# A nanobody against a GntR family regulator

The surface covered by this nanobody was mostly loop, with short helical stretches alongside, and it mixed acidic side chains with nonpolar ones and an arginine. It belonged to a GntR family transcriptional regulator from Alcanivoracaceae. All structures and binding outcomes here were predicted by computer, not measured.

Target sequence: MMTLDDFEIHDISAFPVVRFFPASLPEGYALRWEEEMNALIAQPEPFVVLLGNAEVAQETHQDRKRRTLWLKRNRDALARACKGMVGVQPNAAKRLVMQTQSAALAGLFNVPLRIVASVEEAERLGRVFLSE

Starting nanobody: EVQLVESGGGVVQPGRSLRLSCAASGFPISKYNMHWVRQAPGKGLEWIGNIFSGGAKKYNPSLKSLVTISRDDSTNTLYLQMNSLRAEDTAIYYCAKLRMRGGEPVINDPSNYWGKGTLVTVSS

Residues were numbered sequentially along each chain, not by an antibody scheme. All three of the nanobody's binding loops, CDR1, CDR2 and CDR3, met the target at its Glu8. Each design was made from and compared with the template, meaning the best design so far.

## 1. Ala56Trp + Gly103Tyr

Ala56Trp + Gly103Tyr was predicted to impair binding severely. In the template, Ala56 rested against target Pro26 and Gly28, and Gly103 hydrogen-bonded backbone to backbone with target Glu8. The variant could not be placed reliably on the target, and either aromatic ring may have been too large.

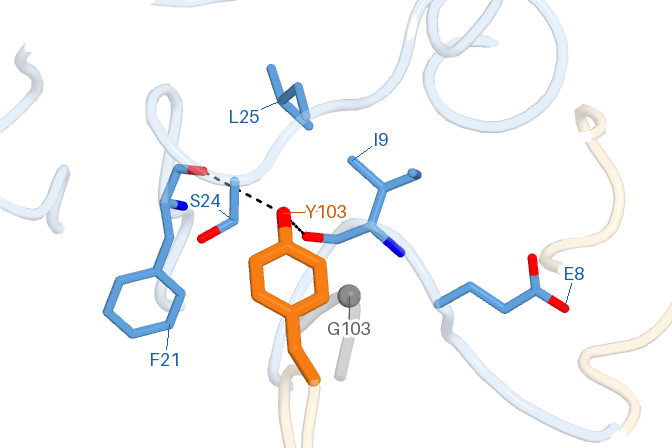
Gly103Tyr near target Glu8, Ile9, Phe21 and Ser24, with the old residue gray, the new one orange and target residues blue. The close-ups each come from a single predicted structure, whose polar contacts are dashed; the description keeps to bonds found in a majority of the models.

## 2. Gly102Thr

Gly102Thr was predicted to impair binding greatly. Gly102 in CDR3 had skimmed target residues Glu8 to Asp11, Phe21 and Ser24, whereas threonine gave no dependable complex. Glycine takes minimal room and permits unusual backbone angles, and either property could have mattered.

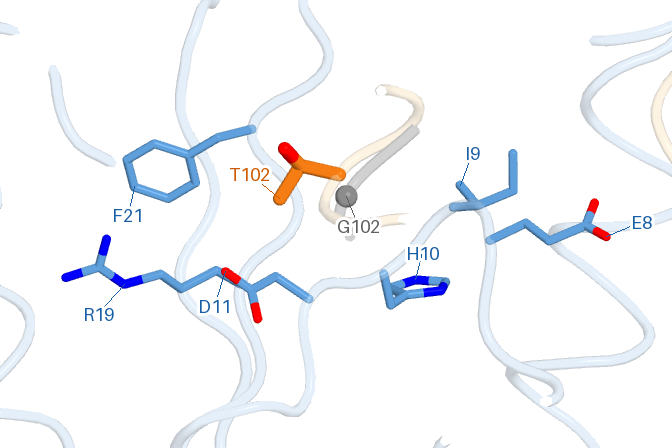
Gly102Thr beside target Glu8 to Asp11, Arg19 and Phe21.

## 3. Asn33His

With Asn33His, predicted binding was severely impaired. Asn33 in CDR1 had lain against target Glu8 and hydrogen-bonded to it through its own backbone. Histidine left the docking uncertain, perhaps because its ring crowded the glutamate.

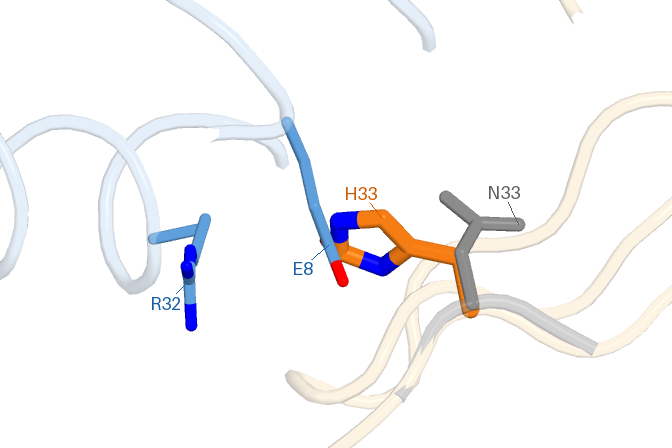
Asn33His overlaid on the template's pose, near target Glu8 and Arg32.

## 4. Gly54Ala

Gly54Ala was predicted to improve binding, and this design became the template. Glycine at this CDR2 position had only grazed target Leu31, whereas alanine packed against both Leu31 and Arg32. The added methyl group probably filled a small gap beside the target helix.

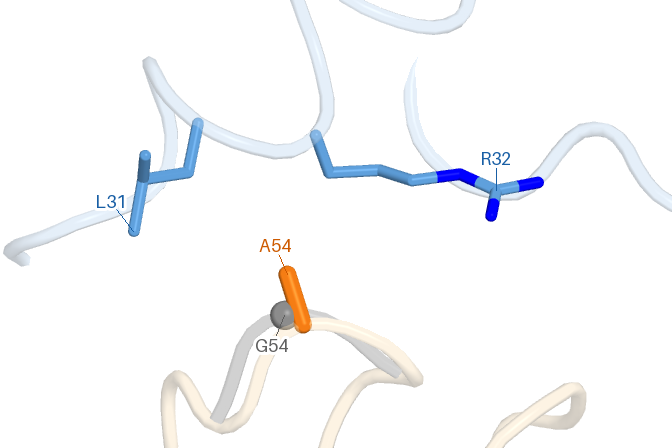
Gly54Ala beside target Leu31 and Arg32.

## 5. Tyr32Leu + Arg101Ser

Tyr32Leu + Arg101Ser was predicted to impair binding sharply. Tyr32 had brushed target Asp6 and Glu8, while Arg101 lay against target Asp11 and Ser13. No trustworthy arrangement emerged for the variant. Losing a long, positive side chain beside an aspartate was a plausible cause, though the leucine could also have contributed.

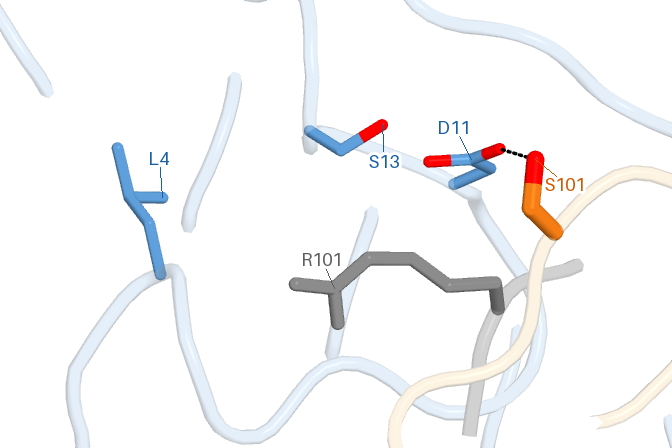
Arg101Ser near target Leu4, Asp11 and Ser13.

## 6. Arg99Lys + Asn112Asp

Together, Arg99Lys + Asn112Asp were predicted to impair binding. Lys99 kept arginine's salt bridge to target Asp5, lost the packing against it, and gained a hydrogen bond to the backbone of target Leu4. Binder position 112 made no lasting contact before or after. These contacts did not clearly explain the decline.

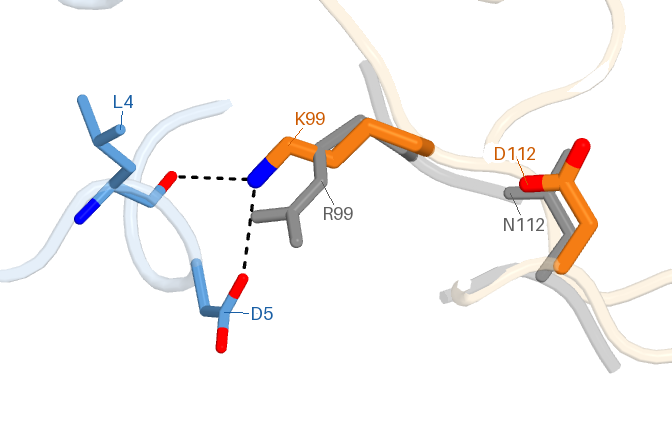
Arg99Lys + Asn112Asp, with target Leu4 and Asp5.

## 7. Arg99Tyr

Arg99Tyr was predicted to impair binding. Tyrosine only brushed target Asp5 and, being uncharged, could not keep the salt bridge. Elsewhere, the binder's Lys58 and Glu104 lost their hydrogen bonds to target Ser24, although Lys58 gained packing against target Pro26. The polar losses probably outweighed that gain.

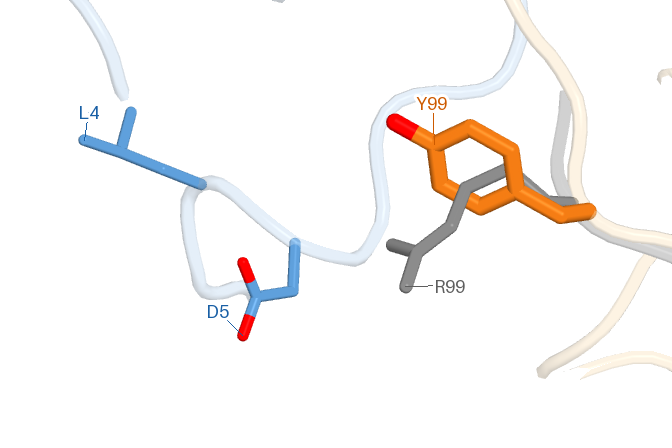
Arg99Tyr near target Leu4 and Asp5.

## 8. Lys31His + Ser53Trp

For Lys31His + Ser53Trp, the prediction was greatly impaired binding. Lys31 had scarcely reached target Glu8, but Ser53 in CDR2 had hydrogen-bonded to target Glu8 and Arg32. The variant had no reliable placement. Trading a small hydroxyl for a bulky indole was the likelier cause, but the pair did not isolate it.

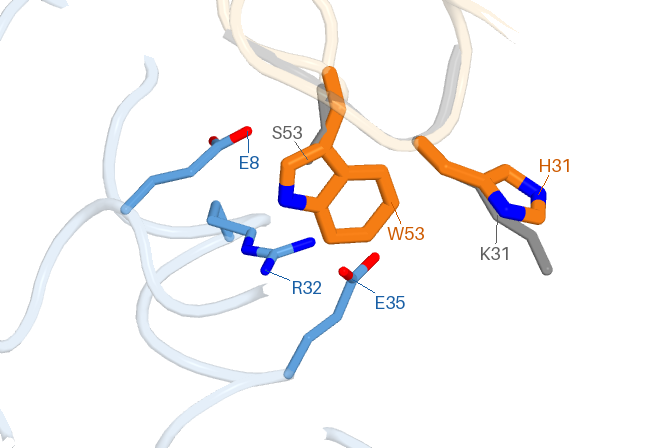
Lys31His + Ser53Trp overlaid on the template's pose, near target Glu8, Arg32 and Glu35.

## 9. Ser53Lys + Arg101Ser

Ser53Lys + Arg101Ser was predicted to impair binding severely, leaving the complex unresolved. Lysine removed the hydroxyl between target Glu8 and Arg32 and may have been too long for that space. Serine shortened the side chain that had reached target Asp11, so either substitution could have been responsible.

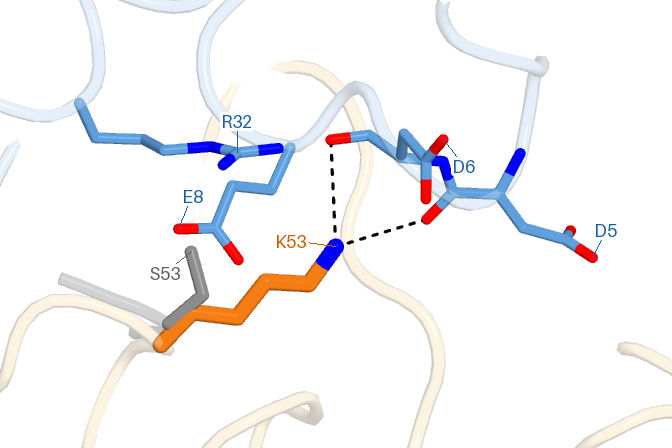
Ser53Lys among target Asp5, Asp6, Glu8 and Arg32.

## 10. Lys58Ser + Gly103Tyr

Predicted binding was heavily impaired by Lys58Ser + Gly103Tyr. Lys58 had hydrogen-bonded to the backbone of target Ser24, a distance serine probably could not span. As in design 1, tyrosine replaced the glycine paired with target Glu8 and no convincing complex resulted, which cast suspicion on Gly103Tyr without isolating it.

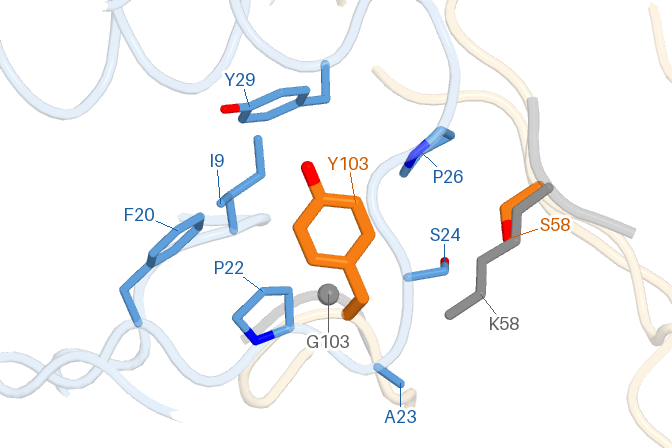
Lys58Ser + Gly103Tyr near target Ile9, Ser24, Pro26 and Tyr29.

## 11. Asn33Lys + Arg101Asp

Asn33Lys + Arg101Asp was predicted to impair binding greatly, and its docking was uncertain. Lysine might seem to suit target Glu8, but an opposite charge helps only if the side chain fits. The new aspartate may also have been repelled by target Asp11.

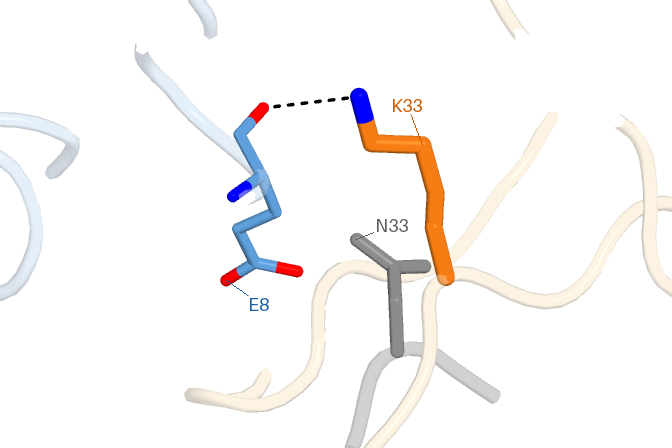
Asn33Lys beside target Glu8.

## 12. Lys31Tyr + Glu104Tyr

Lys31Tyr + Glu104Tyr sharply impaired predicted binding. Lys31 had been peripheral, whereas Glu104 in CDR3 had rested against target Ser24 and hydrogen-bonded to it. No dependable complex emerged, possibly because a phenol ring could not stand in for that carboxylate, though the substitutions were not separated.

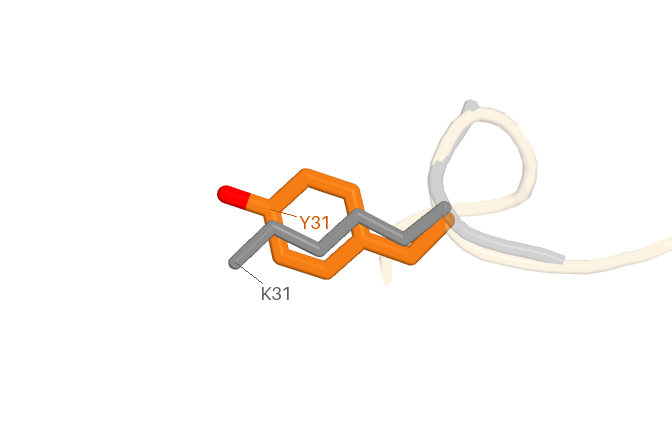
Lys31Tyr overlaid on the template's pose, with no target residue close enough to draw.

## 13. Gly102Lys + Glu104Asn

Gly102Lys + Glu104Asn was predicted to impair binding severely, with no clear placement on the target. Lysine added bulk where CDR3 ran close to the surface, and the shorter asparagine may have fallen short of target Ser24.

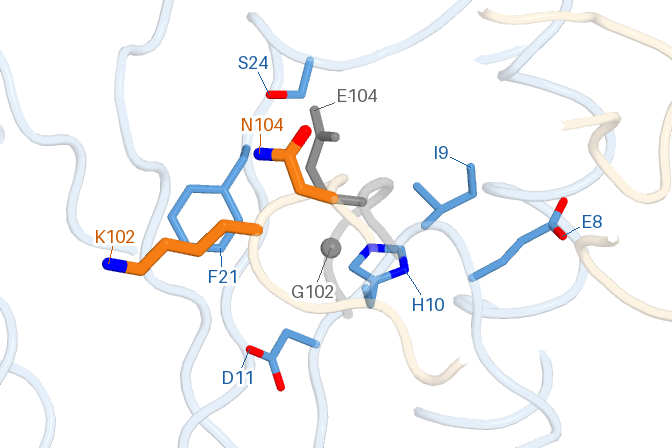
Gly102Lys + Glu104Asn near target Glu8 to Asp11, Phe21 and Ser24.

## 14. Lys31Asn + Ala56Leu

With Lys31Asn + Ala56Leu, binding was predicted to be greatly impaired, and the interface could not be defined. Lys31 had little contact to lose, so crowding of target Pro26 and Gly28 by leucine seemed the likelier explanation.

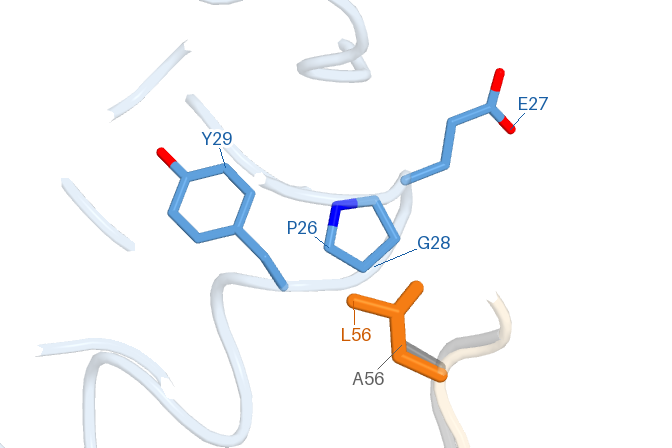
Ala56Leu overlaid on the template's pose, beside target Pro26 to Tyr29.

## 15. Gly102Lys

Gly102Lys alone was predicted to impair binding severely. The light contacts of glycine gave way to an uncertain complex even with the binder's Glu104 intact. Since threonine had fared similarly, the position appeared to need glycine's size or flexibility.

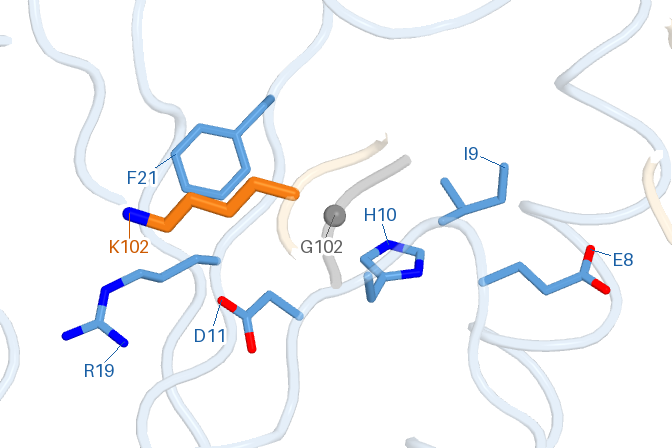
Gly102Lys overlaid on the template's pose, near target Glu8 to Asp11, Arg19 and Phe21.

## 16. Ala56Leu

On its own, Ala56Leu was predicted to impair binding greatly, and no reliable docking remained. It was thus sufficient to account for design 14. Alanine's methyl group apparently fitted against target Pro26 and Gly28, where a larger nonpolar group did not.

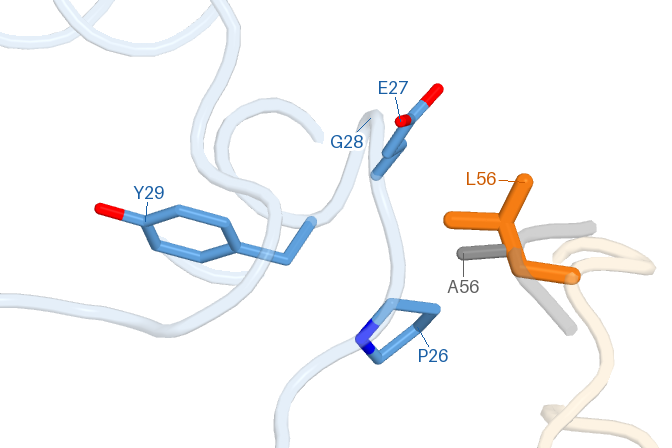
Ala56Leu beside target Pro26, Glu27, Gly28 and Tyr29.

## 17. Tyr32His + Arg99Lys

Tyr32His + Arg99Lys was predicted to improve binding, and both substitutions joined Gly54Ala in the template. His32 hydrogen-bonded to target Asp6, which tyrosine had only grazed. Lys99 lost the salt bridge and kept just a faint contact with target Asp5. The histidine's new bond plausibly drove the gain, but neither substitution was tested alone.

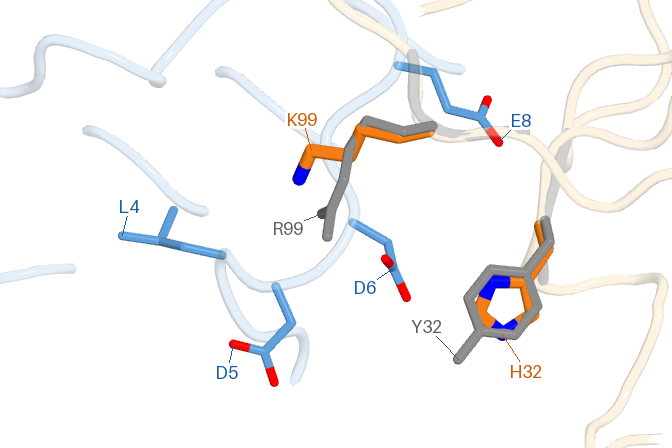
Tyr32His + Arg99Lys near target Leu4, Asp5, Asp6 and Glu8.

## 18. Ser53Thr

Ser53Thr was predicted to improve binding and was kept. Threonine preserved the hydrogen bonds to target Glu8 and Arg32 and added packing against Glu8, probably through its extra methyl group. Nearby, the binder's Asn33 now bonded to Glu8 through its side chain instead of its backbone.

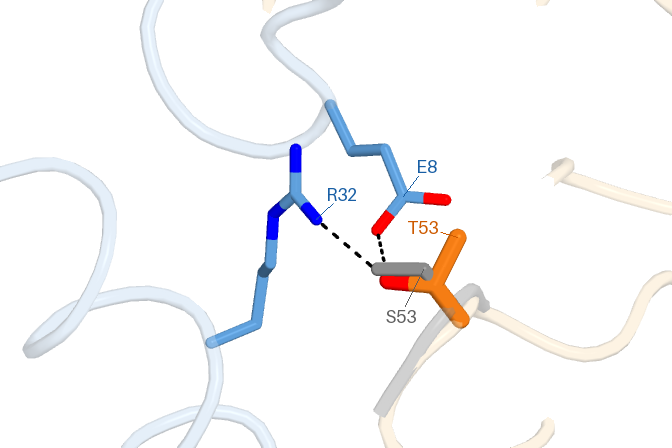
Ser53Thr with target Glu8 and Arg32.

## What the target wanted from a binder

The best design was design 18, carrying Tyr32His + Ser53Thr + Gly54Ala + Arg99Lys. It was predicted to bind far better than the start, with a confidently modelled interface.

Final nanobody: EVQLVESGGGVVQPGRSLRLSCAASGFPISKHNMHWVRQAPGKGLEWIGNIFTAGAKKYNPSLKSLVTISRDDSTNTLYLQMNSLRAEDTAIYYCAKLKMRGGEPVINDPSNYWGKGTLVTVSS

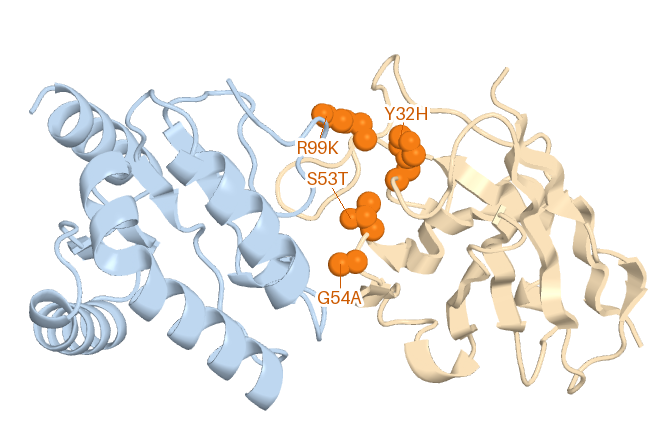
The final complex, with the target pale blue, the binder pale orange and side chains that differ from the start as orange spheres.

The predictions favored a binder that enclosed target Glu8, with hydrogen bonds from Asn33, Thr53 and the Gly103 backbone, and nonpolar packing from Phe52 and Met100, which were never varied. In CDR2 they favored compact side chains: a hydroxyl-bearing threonine at 53, and alanines at 54 and 56 against target Arg32 and Pro26, respectively.

Around this center, the favored design offered polar partners: His32 for target Asp6, Arg101 in a salt bridge with target Asp11, and Lys58 and Glu104 for target Ser24. These positions were changed only in pairs, so their individual worth remained uncertain. Binder position 99 was positively charged in every template, although its salt bridge was absent from the best design.

The clearest things to avoid were a side chain at binder position 102, leucine at 56, histidine at 33 and, less severely, tyrosine at 99. Paired substitutions also warned against large residues at 53 and 103. On this surface, the predictions favored a well-placed methyl group over substantial added bulk.